The target is a bacterial transcriptional regulator of the Lrp/AsnC family. The binding site combines strand residues, one face of a helix and adjoining loops, offering both nonpolar side chains and backbone groups available for hydrogen bonding.

Target sequence: MNELDKTDRKILEILQKNARITNKELSSQLGLSPPPTLERVKKLESSGYITGYIAVLDPKKVDLGAVMMVSVTLHQHSEEAIEAFHRAIENLTEVMECYHLTGDDDFILKVVCKDIQQYERFVREKLARLNTLGKIKSSVVLSTVKMVREYPISER

Starting binder sequence: SLKEDIKFAKSLMKRAAKSVLAAQKTQPKQFKGYIKMILFAFVTDMAVQDPKGKRYALKEAKKIMDEYEKNGSVSKEFLDDLVENAEKNYLAAN

Structure prediction before any mutation:
């Protein structure tokens, strides 16, 4: 069975920390020449281990000062109601993340807005108008204590 | 039902009180901004589920904001009183 080898795991580890590393520097850290290093990276990309590269921004520096975690309970829990909610959320650009949860609440959303006034309008004009919506409970994010996009990959 | 509405109102008031205390403790320099956001969110959440309870939420939010403006802080005792009296205050507002 094909598994990630030690070199591929090291590539993934390095790229999670610095995706802008040059192929020359990456190959140097791996003890390889540049051509086989590039070939491995391209294979990890085409195989779906690496799904993309993005810039990570500070929301405050781009005038996004209201970060809210929103717990949502639907009025009904039918498969149709859940699917309708999913479709509605896909169209809401203010919603950065949406998780379907076990427990007392059905979903938790990460909503990012310019300020609390924009958040109120978002709730009133978009979120509260969803037919499936029952209750919301909003939480202001006071700080991001830890946000790690680096998965712990151990050598096997 | 009215009982469910009061229970929800009390739970939101309790959440708001906890949030105000946490923000005051952990974000003192930005607290003036955060207390406004927390109280606005409290009113918003109430209005979504219980539009009749919006008046209650606005009154309670004003009490908390006035306390902050007067004293520069909001005590746990003040907030606990609002939570404990949530049913009375809800009924009085409506």
């Amino acid at each position: 069975m094909n598994e990630l080898d030690k070199t591929d795991r090291k590539i993934l580890e390095i790229l999670q920390k610095n995706a802008r590393i040059t192929n020359k520097e990456l190959s140097s850290q791996l003890g390889l020449s540049p051509p086989p290093t590039l070939e491995r990276v391209k294979k990890l990309e085409s195989s779906g281990y690496i799904t993309g590269y993005i810039a990570v921004l500070d929301p405050k520096k781009v005038d996004l000062g209201a970060v809210m975690m929103v717990s949502v309970t639907l009025h009904q829990h039918s498969e149709e109601a859940i699917e309708a909610f999913h479709r509605a959320i896909e169209n809401l650009t203010e919603v950065m993340e949406c998780y379907h949860l076990t427990g007392d609440d059905d979903f938790i959303l990460k909503v990012v807005c310019k300020d609390i006034q924009q958040y109120e309008r978002f709730v009133r004009e978009k979120l509260a108008r969803l037919n499936t919506l029952g209750k919301i409970k909003s939480s202001v994010v006071l700080s991001t204590v830890k946000m790690v996009r680096e998965y712990p990959i151990s050598e096997r | 039902s009215l009982k469910e509405d009061i229970k929800f109102a009390k739970s939101l008031m309790k959440r708001a009180a906890k949030s105000v205390l946490a923000a005051q403790k952990t974000q003192p320099k930005q607290f003036k901004g955060y207390i406004k956001m927390i109280l606005f969110a409290f009113v918003t959440d109430m209005a979504v589920q219980d539009p009749k309870g919006k008046r209650y939420a606005l009154k309670e939010a004003k009490k908390i904001m006035d306390e902050y403006e007067k004293n520069g802080s909001v005590s746990k005792e003040f907030l606990d009183d609002l939570v404990e009296n949530a049913e009375k205050n809800y009924l009085a507002a409506n």

The 94-residue minibinder meets this site with its first two helices. Both contact the target segment from Lys135 to Leu142, and helix 2 also reaches target Ala66, Ile116, Glu120 and Val123. All structures and binding outcomes here are computational predictions, not measurements. Each mutant is made from and compared with the running best, initially the starting binder, and its substitutions are carried forward only where stated.

## Mutant 1: p.Met37Val

Binder Met37, in helix 2, rests against target Ala66, Ile116 and Val140. Replacing it with valine is predicted to be strongly deleterious. The mutant has no reliable modelled pose. A short, β-branched side chain probably cannot span this nonpolar patch as methionine does, and it is also less suited to a helix.

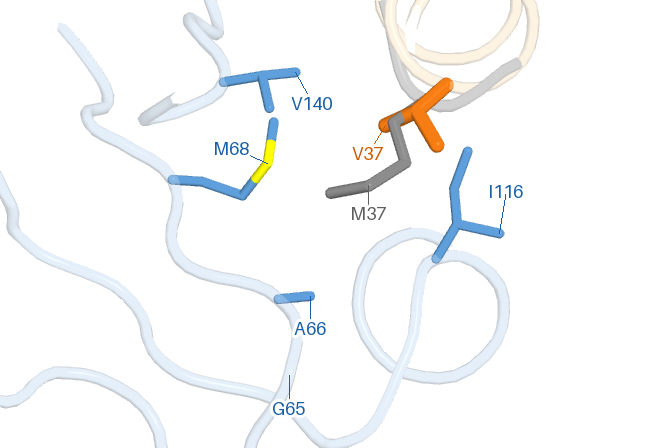
Binder p.Met37Val, with the old side chain in gray, the new one in orange, and target residues including Ala66, Ile116 and Val140 in blue. Dashes in these pictures mark polar contacts in a single prediction; only those that persist from model to model count as bonds in the text.

## Mutant 2: p.Met37Arg/p.Asp45Glu

Arginine replaces binder Met37 at the nonpolar patch, and glutamate replaces Asp45 in the same helix. That aspartate lies along target Ile136, Lys137 and Ser138, hydrogen bonding to the serine's backbone and side chain. Predicted binding is greatly reduced, and the binder's placement is uncertain. A buried charge or an overlong acidic side chain could each be responsible.

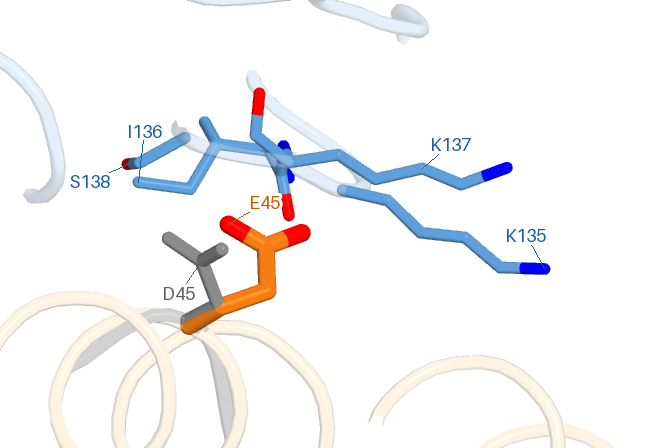
Binder p.Asp45Glu, superimposed on the running best's pose, beside target Lys135 to Ser138.

## Mutant 3: p.Asp45Ser

Binder Asp45, the hydrogen-bonding partner of target Ser138, here changes alone. The predicted effect is negative, with no dependable pose to inspect. Serine is polar but shorter and uncharged, so its hydroxyl probably cannot reproduce the bonds of the carboxylate.

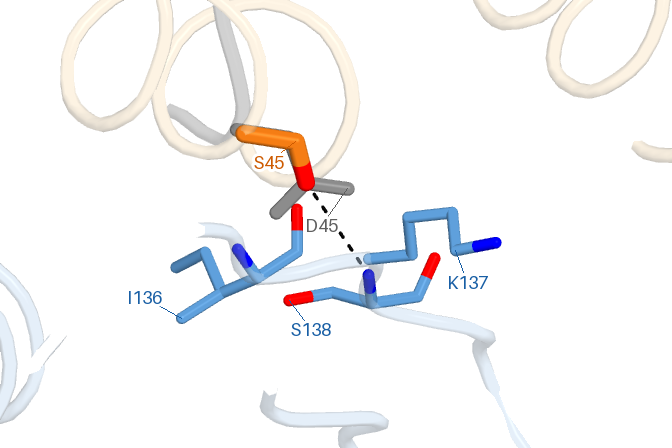
Binder p.Asp45Ser with target Ile136, Lys137 and Ser138.

## Mutant 4: p.Ala23Gly/p.Asp45Val

Binder Ala23, in helix 1, touches target Leu142, while binder Asp45 bonds to target Ser138. Substituting both reduces predicted binding and leaves the complex poorly defined. Valine has no side-chain hydrogen-bonding group, and glycine may loosen the helix, but their contributions cannot be separated.

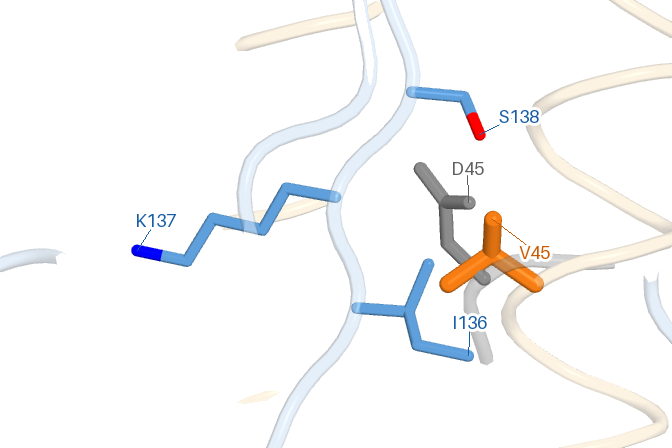
Binder p.Asp45Val next to target Ile136, Lys137 and Ser138.

## Mutant 5: p.Phe8Asp/p.Asp45Gln

In helix 1, binder Phe8 lies against target Lys135. It becomes aspartate, while the binder carboxylate facing target Ser138 gives way to a longer amide. The pair is predicted to be strongly deleterious. No trustworthy pose emerges, though lost aromatic packing and altered hydrogen-bond geometry are both plausible causes.

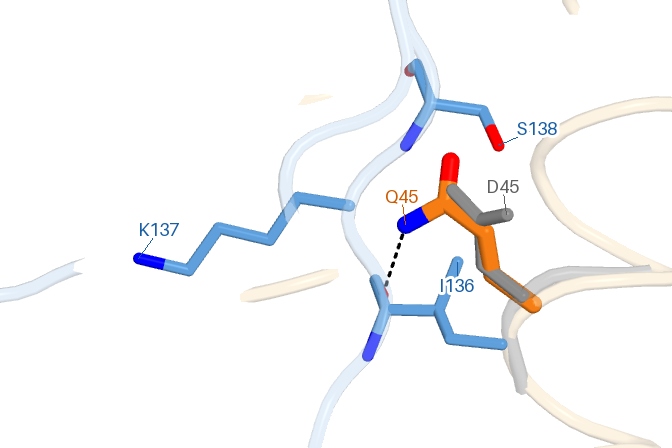
Binder p.Asp45Gln alongside target Ile136, Lys137 and Ser138.

## Mutant 6: p.Gln27Ser

Binder Gln27 sits in the loop between helices 1 and 2 and only grazes target Leu142 and Ser143. With serine here, predicted binding is essentially unchanged. Serine makes no lasting target contact, and binder Arg15 loses its hydrogen bond to the backbone of target Ser138. Neither interaction appears essential in this setting.

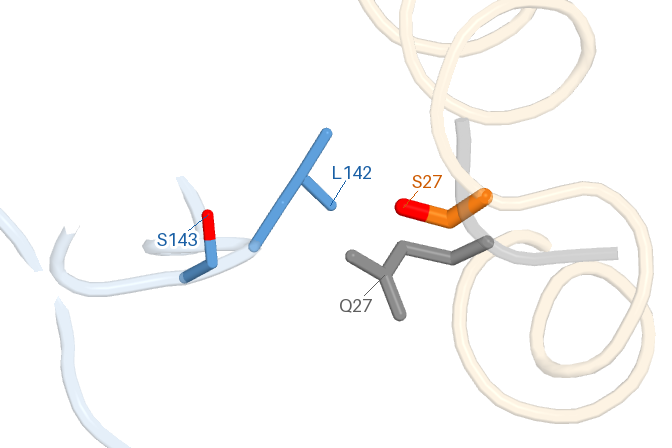
Binder p.Gln27Ser with target Leu142 and Ser143.

## Mutant 7: p.Ala23Tyr/p.Val48Trp

Aromatic residues replace binder Ala23, which contacts target Leu142, and binder Val48, which meets target Ile136 from helix 2. The predicted effect is strongly negative. The binder cannot be placed with confidence, possibly because one or both rings are too large for the available space.

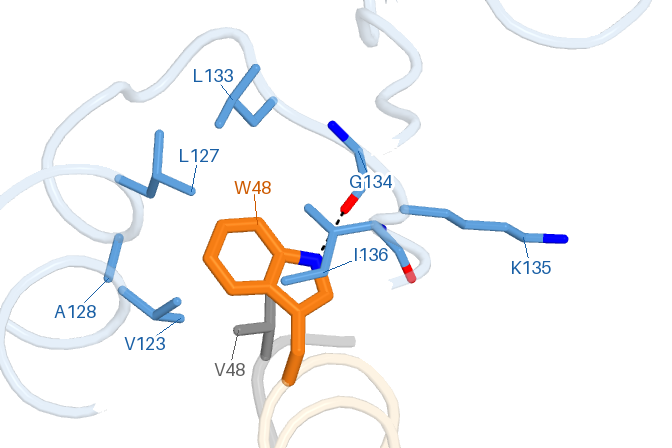
Binder p.Val48Trp among target residues including Val123, Leu127, Leu133 and Ile136.

## Mutant 8: p.Tyr34Leu

Binder Tyr34, in helix 2, covers target Val140 and Leu142 and hydrogen bonds to the latter's backbone. Leucine is predicted to be neutral. It retains only the packing against target Leu142. Elsewhere, binder Phe40 reaches target Gln117, and binder Gln49 takes over from Asp45 and Val48 against target Ile136, adding a bond to its backbone. These gains may offset the losses.

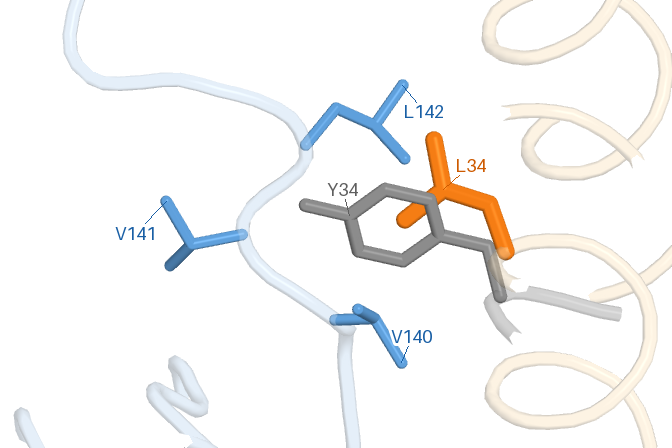
Binder p.Tyr34Leu beside target Val140, Val141 and Leu142.

## Mutant 9: p.Gln27Trp/p.Asp45Lys

Tryptophan replaces binder Gln27, at the fringe of target Leu142 and Ser143, and lysine replaces the aspartate bonded to target Ser138. Predicted binding is sharply reduced, with no credible pose. Lysine cannot accept hydrogen bonds as aspartate does and may be repelled by target Lys137, although the tryptophan could also contribute.

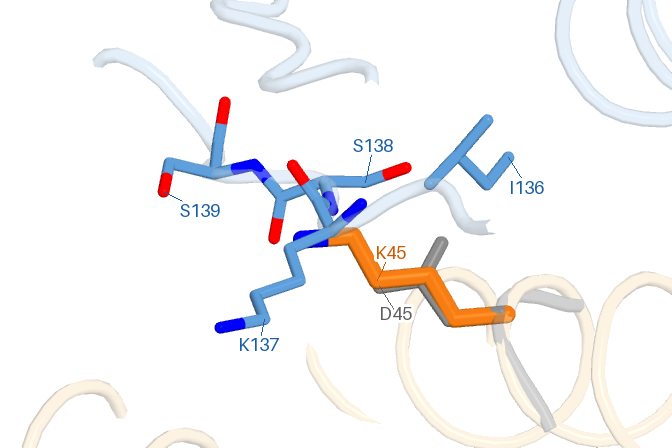
Binder p.Asp45Lys, superimposed on the running best's pose, near target Ile136 to Ser139.

## Mutant 10: p.Ala22Leu

Binder Ala22, in helix 1, makes marginal contact with target Leu142. The predicted effect of enlarging it is negligible. Leucine does settle against that residue, and binder Thr44 reaches target Glu120, while binder Gln49 again replaces Asp45 and Val48 at target Ile136. Extra packing at this edge apparently brings little net benefit.

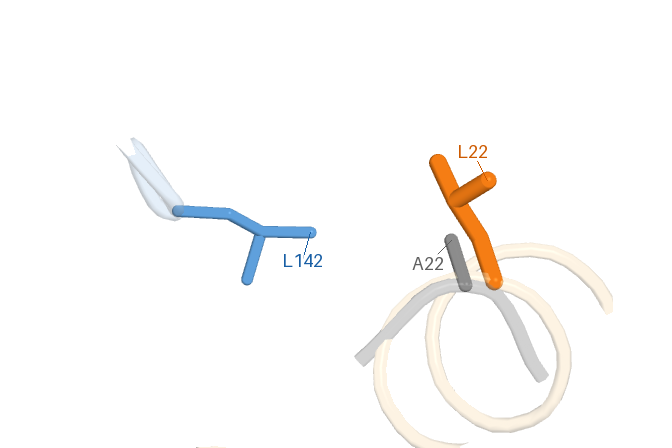
Binder p.Ala22Leu with target Leu142.

## Mutant 11: p.Val20Ile/p.Gly33Lys

Neither binder Val20, in helix 1, nor Gly33, in helix 2, contacts the target consistently. Together the substitutions greatly improve predicted binding, and this mutant becomes the running best. Binder Ile20 still makes no steady contact, and Lys33 only brushes target Gly65. However, binder Leu12, Gln27 and Phe40 now pack against target Lys137, Leu142 and Gln117, respectively.

The new side chains' own contacts do not explain the gain. Replacing glycine may stabilize helix 2, and isoleucine may improve the binder's internal packing, but neither substitution is tested alone.

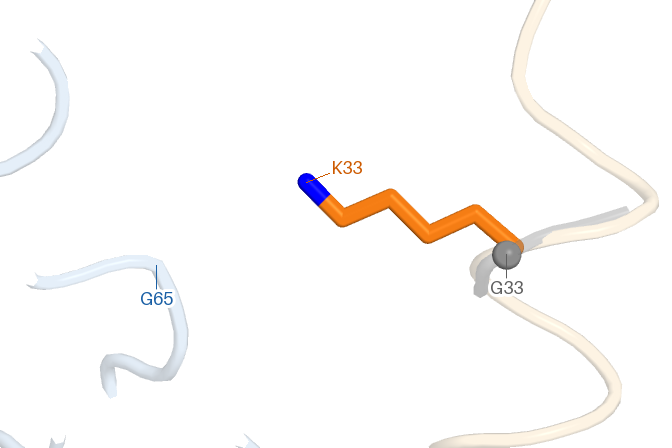
Binder p.Gly33Lys with target Gly65.

## Mutant 12: p.Leu12Trp/p.Thr44Ile

In the running best, binder Leu12 in helix 1 meets target Lys137, and binder Thr44 in helix 2 meets target Glu120 and Val123. The double substitution is predicted to be deleterious. Isoleucine adds target Tyr119 to the threonine's contacts, but tryptophan only skims target Ser138. Binder Arg15 and Gln27 also lose their packing on target Lys137 and Leu142, suggesting that added bulk at either position disturbs the fit.

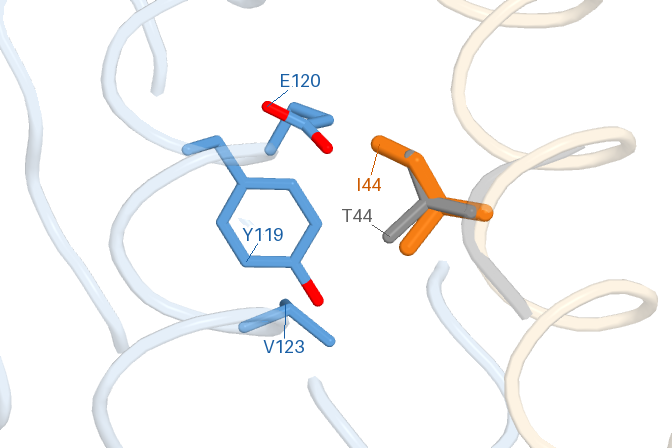
Binder p.Thr44Ile beside target Tyr119, Glu120 and Val123.

## Mutant 13: p.Ala41Thr

Binder Ala41, in helix 2, lightly touches target Met68 and Ser138. Threonine has a strongly negative predicted effect. It presses more closely on both, while binder Leu12, Phe40 and Thr44 lose contact with target Lys137, Gln117 and Glu120, respectively. The larger, branched side chain probably acts as a wedge where the surfaces need to lie close.

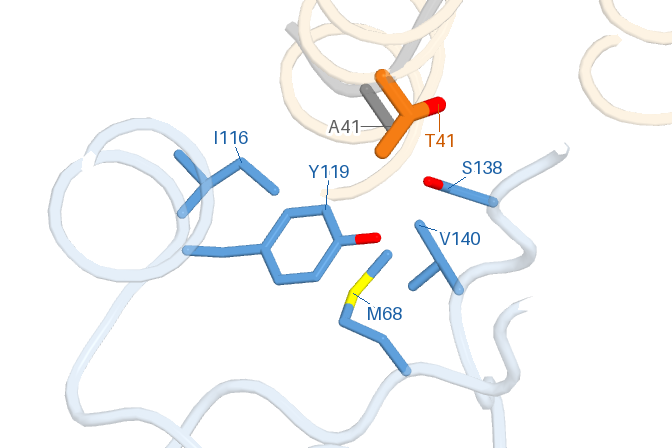
Binder p.Ala41Thr among target Met68, Ile116, Tyr119, Ser138 and Val140.

## Mutant 14: p.Leu12Ala

Binder Leu12, which leans on target Lys137, is shortened to alanine. Predicted binding stays about the same. That contact disappears, as do the hydrogen bonds of binder Arg15 and the contact of binder Thr44 with target Glu120. These interactions seem dispensable here.

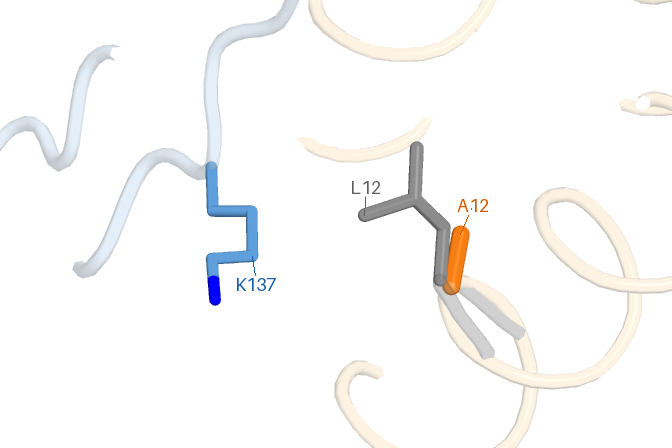
Binder p.Leu12Ala with target Lys137.

## Mutant 15: p.Arg15His

From helix 1, binder Arg15 packs against target Lys137 and hydrogen bonds to target Ser139 and the backbone of Ser138. Histidine is predicted to be beneficial and is carried into the running best. It makes the same contacts, so these do not account for the gain. One possibility is that a shorter, less flexible side chain gives up less freedom in forming them.

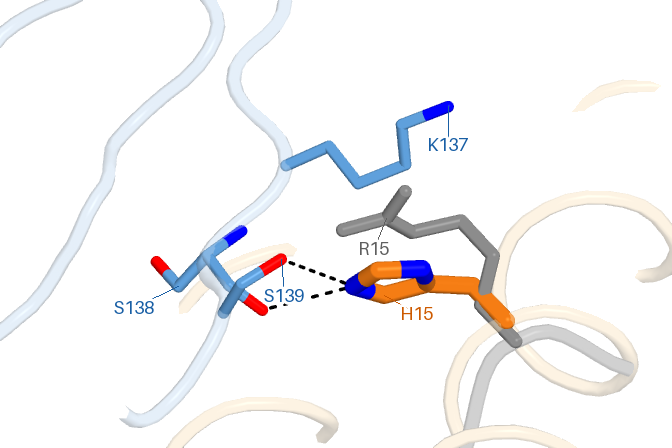
Binder p.Arg15His alongside target Lys137, Ser138 and Ser139.

## Mutant 16: p.Asp45Trp

Binder Asp45 still lies along target Ile136 to Ser138, bonded to the serine's backbone and side chain. With tryptophan, predicted binding is greatly reduced. The ring contacts target Val123, Leu127 and Ile136, and the residue hydrogen bonds to target Tyr119 and Ser138, but the backbone bond is gone. Binder Leu12, Phe40 and Val48 also lose contacts. The new packing probably cannot compensate for a disrupted fit along the strand.

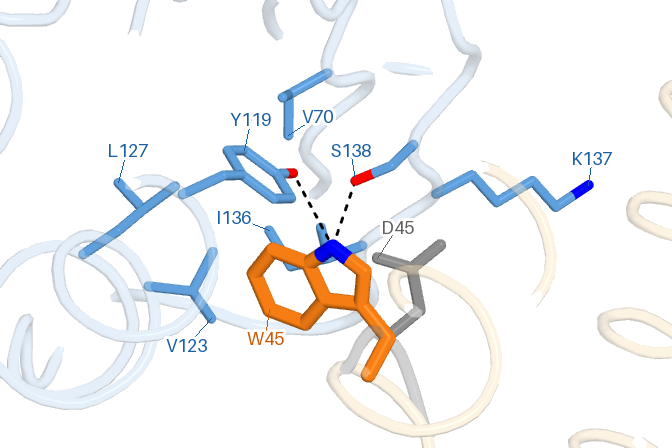
Binder p.Asp45Trp among target residues including Tyr119, Val123, Leu127, Ile136 and Ser138.

## Mutant 17: p.Asp45Tyr

Tyrosine puts a phenol in place of the binder carboxylate that engages target Ser138. The substitution is predicted to be strongly deleterious, and no well-defined pose results. Its hydroxyl probably sits too far from the helix to recreate the compact geometry of aspartate.

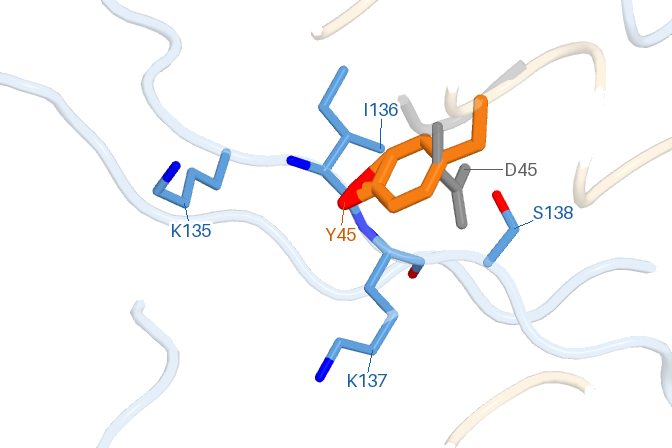
Binder p.Asp45Tyr beside target Lys135 to Ser138.

## Mutant 18: p.Leu12Arg

Arginine replaces binder Leu12 at its contact with target Lys137. Predicted binding is effectively unchanged. Arginine keeps this contact and adds a hydrogen bond to the backbone of target Ile136, a gain perhaps offset by placing two positive charges close together.

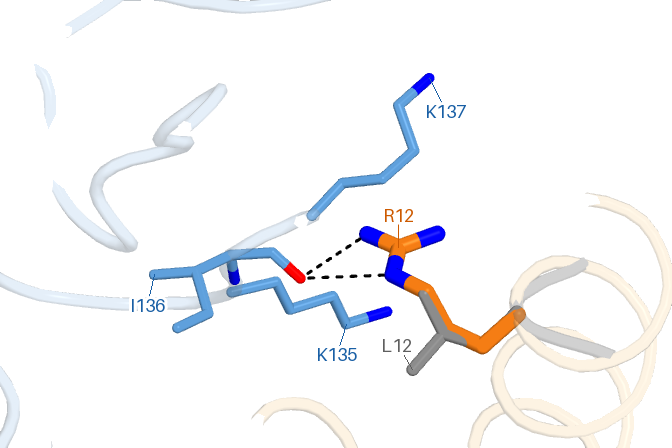
Binder p.Leu12Arg next to target Lys135, Ile136 and Lys137.

## Final design and target preferences

The best design overall carries p.Arg15His/p.Val20Ile/p.Gly33Lys, and its predicted binding is greatly improved over the start, with a confidently modelled interface.

Final binder sequence: SLKEDIKFAKSLMKHAAKSILAAQKTQPKQFKKYIKMILFAFVTDMAVQDPKGKRYALKEAKKIMDEYEKNGSVSKEFLDDLVENAEKNYLAAN

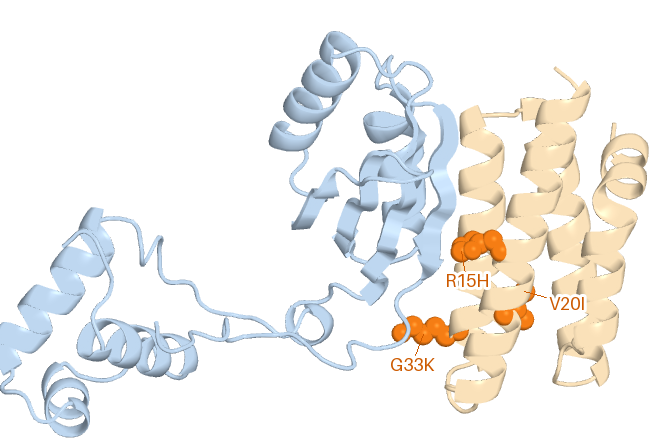
The final complex, with the target in pale blue, the binder in pale orange and side chains that differ from the start as orange spheres.

The predictions favor an interface carried mainly by binder helix 2. Asp45 supplies a short carboxylate to target Ser138, Met37 extends a flexible nonpolar chain across target Ala66, Ile116 and Val140, and a small Ala41 appears to let the surfaces close. Binder Tyr34, Ile38, Phe40, Thr44 and Val48 provide the surrounding packing, with leucine tolerated at position 34. In helix 1, histidine is favored over arginine at position 15, facing target Lys137 to Ser139. Binder Ile20 and Lys33 are favored as a pair, possibly for supporting the fold.

Binder positions 12, 22 and 27 tolerate the single substitutions tried, without predicted gain. The predictions argue against replacing Asp45, shortening Met37 to valine, enlarging Ala41 to threonine, or placing large aromatics at positions 23 and 48 together. They favor preserving the close fit along the target strand over adding contacts with bulkier side chains.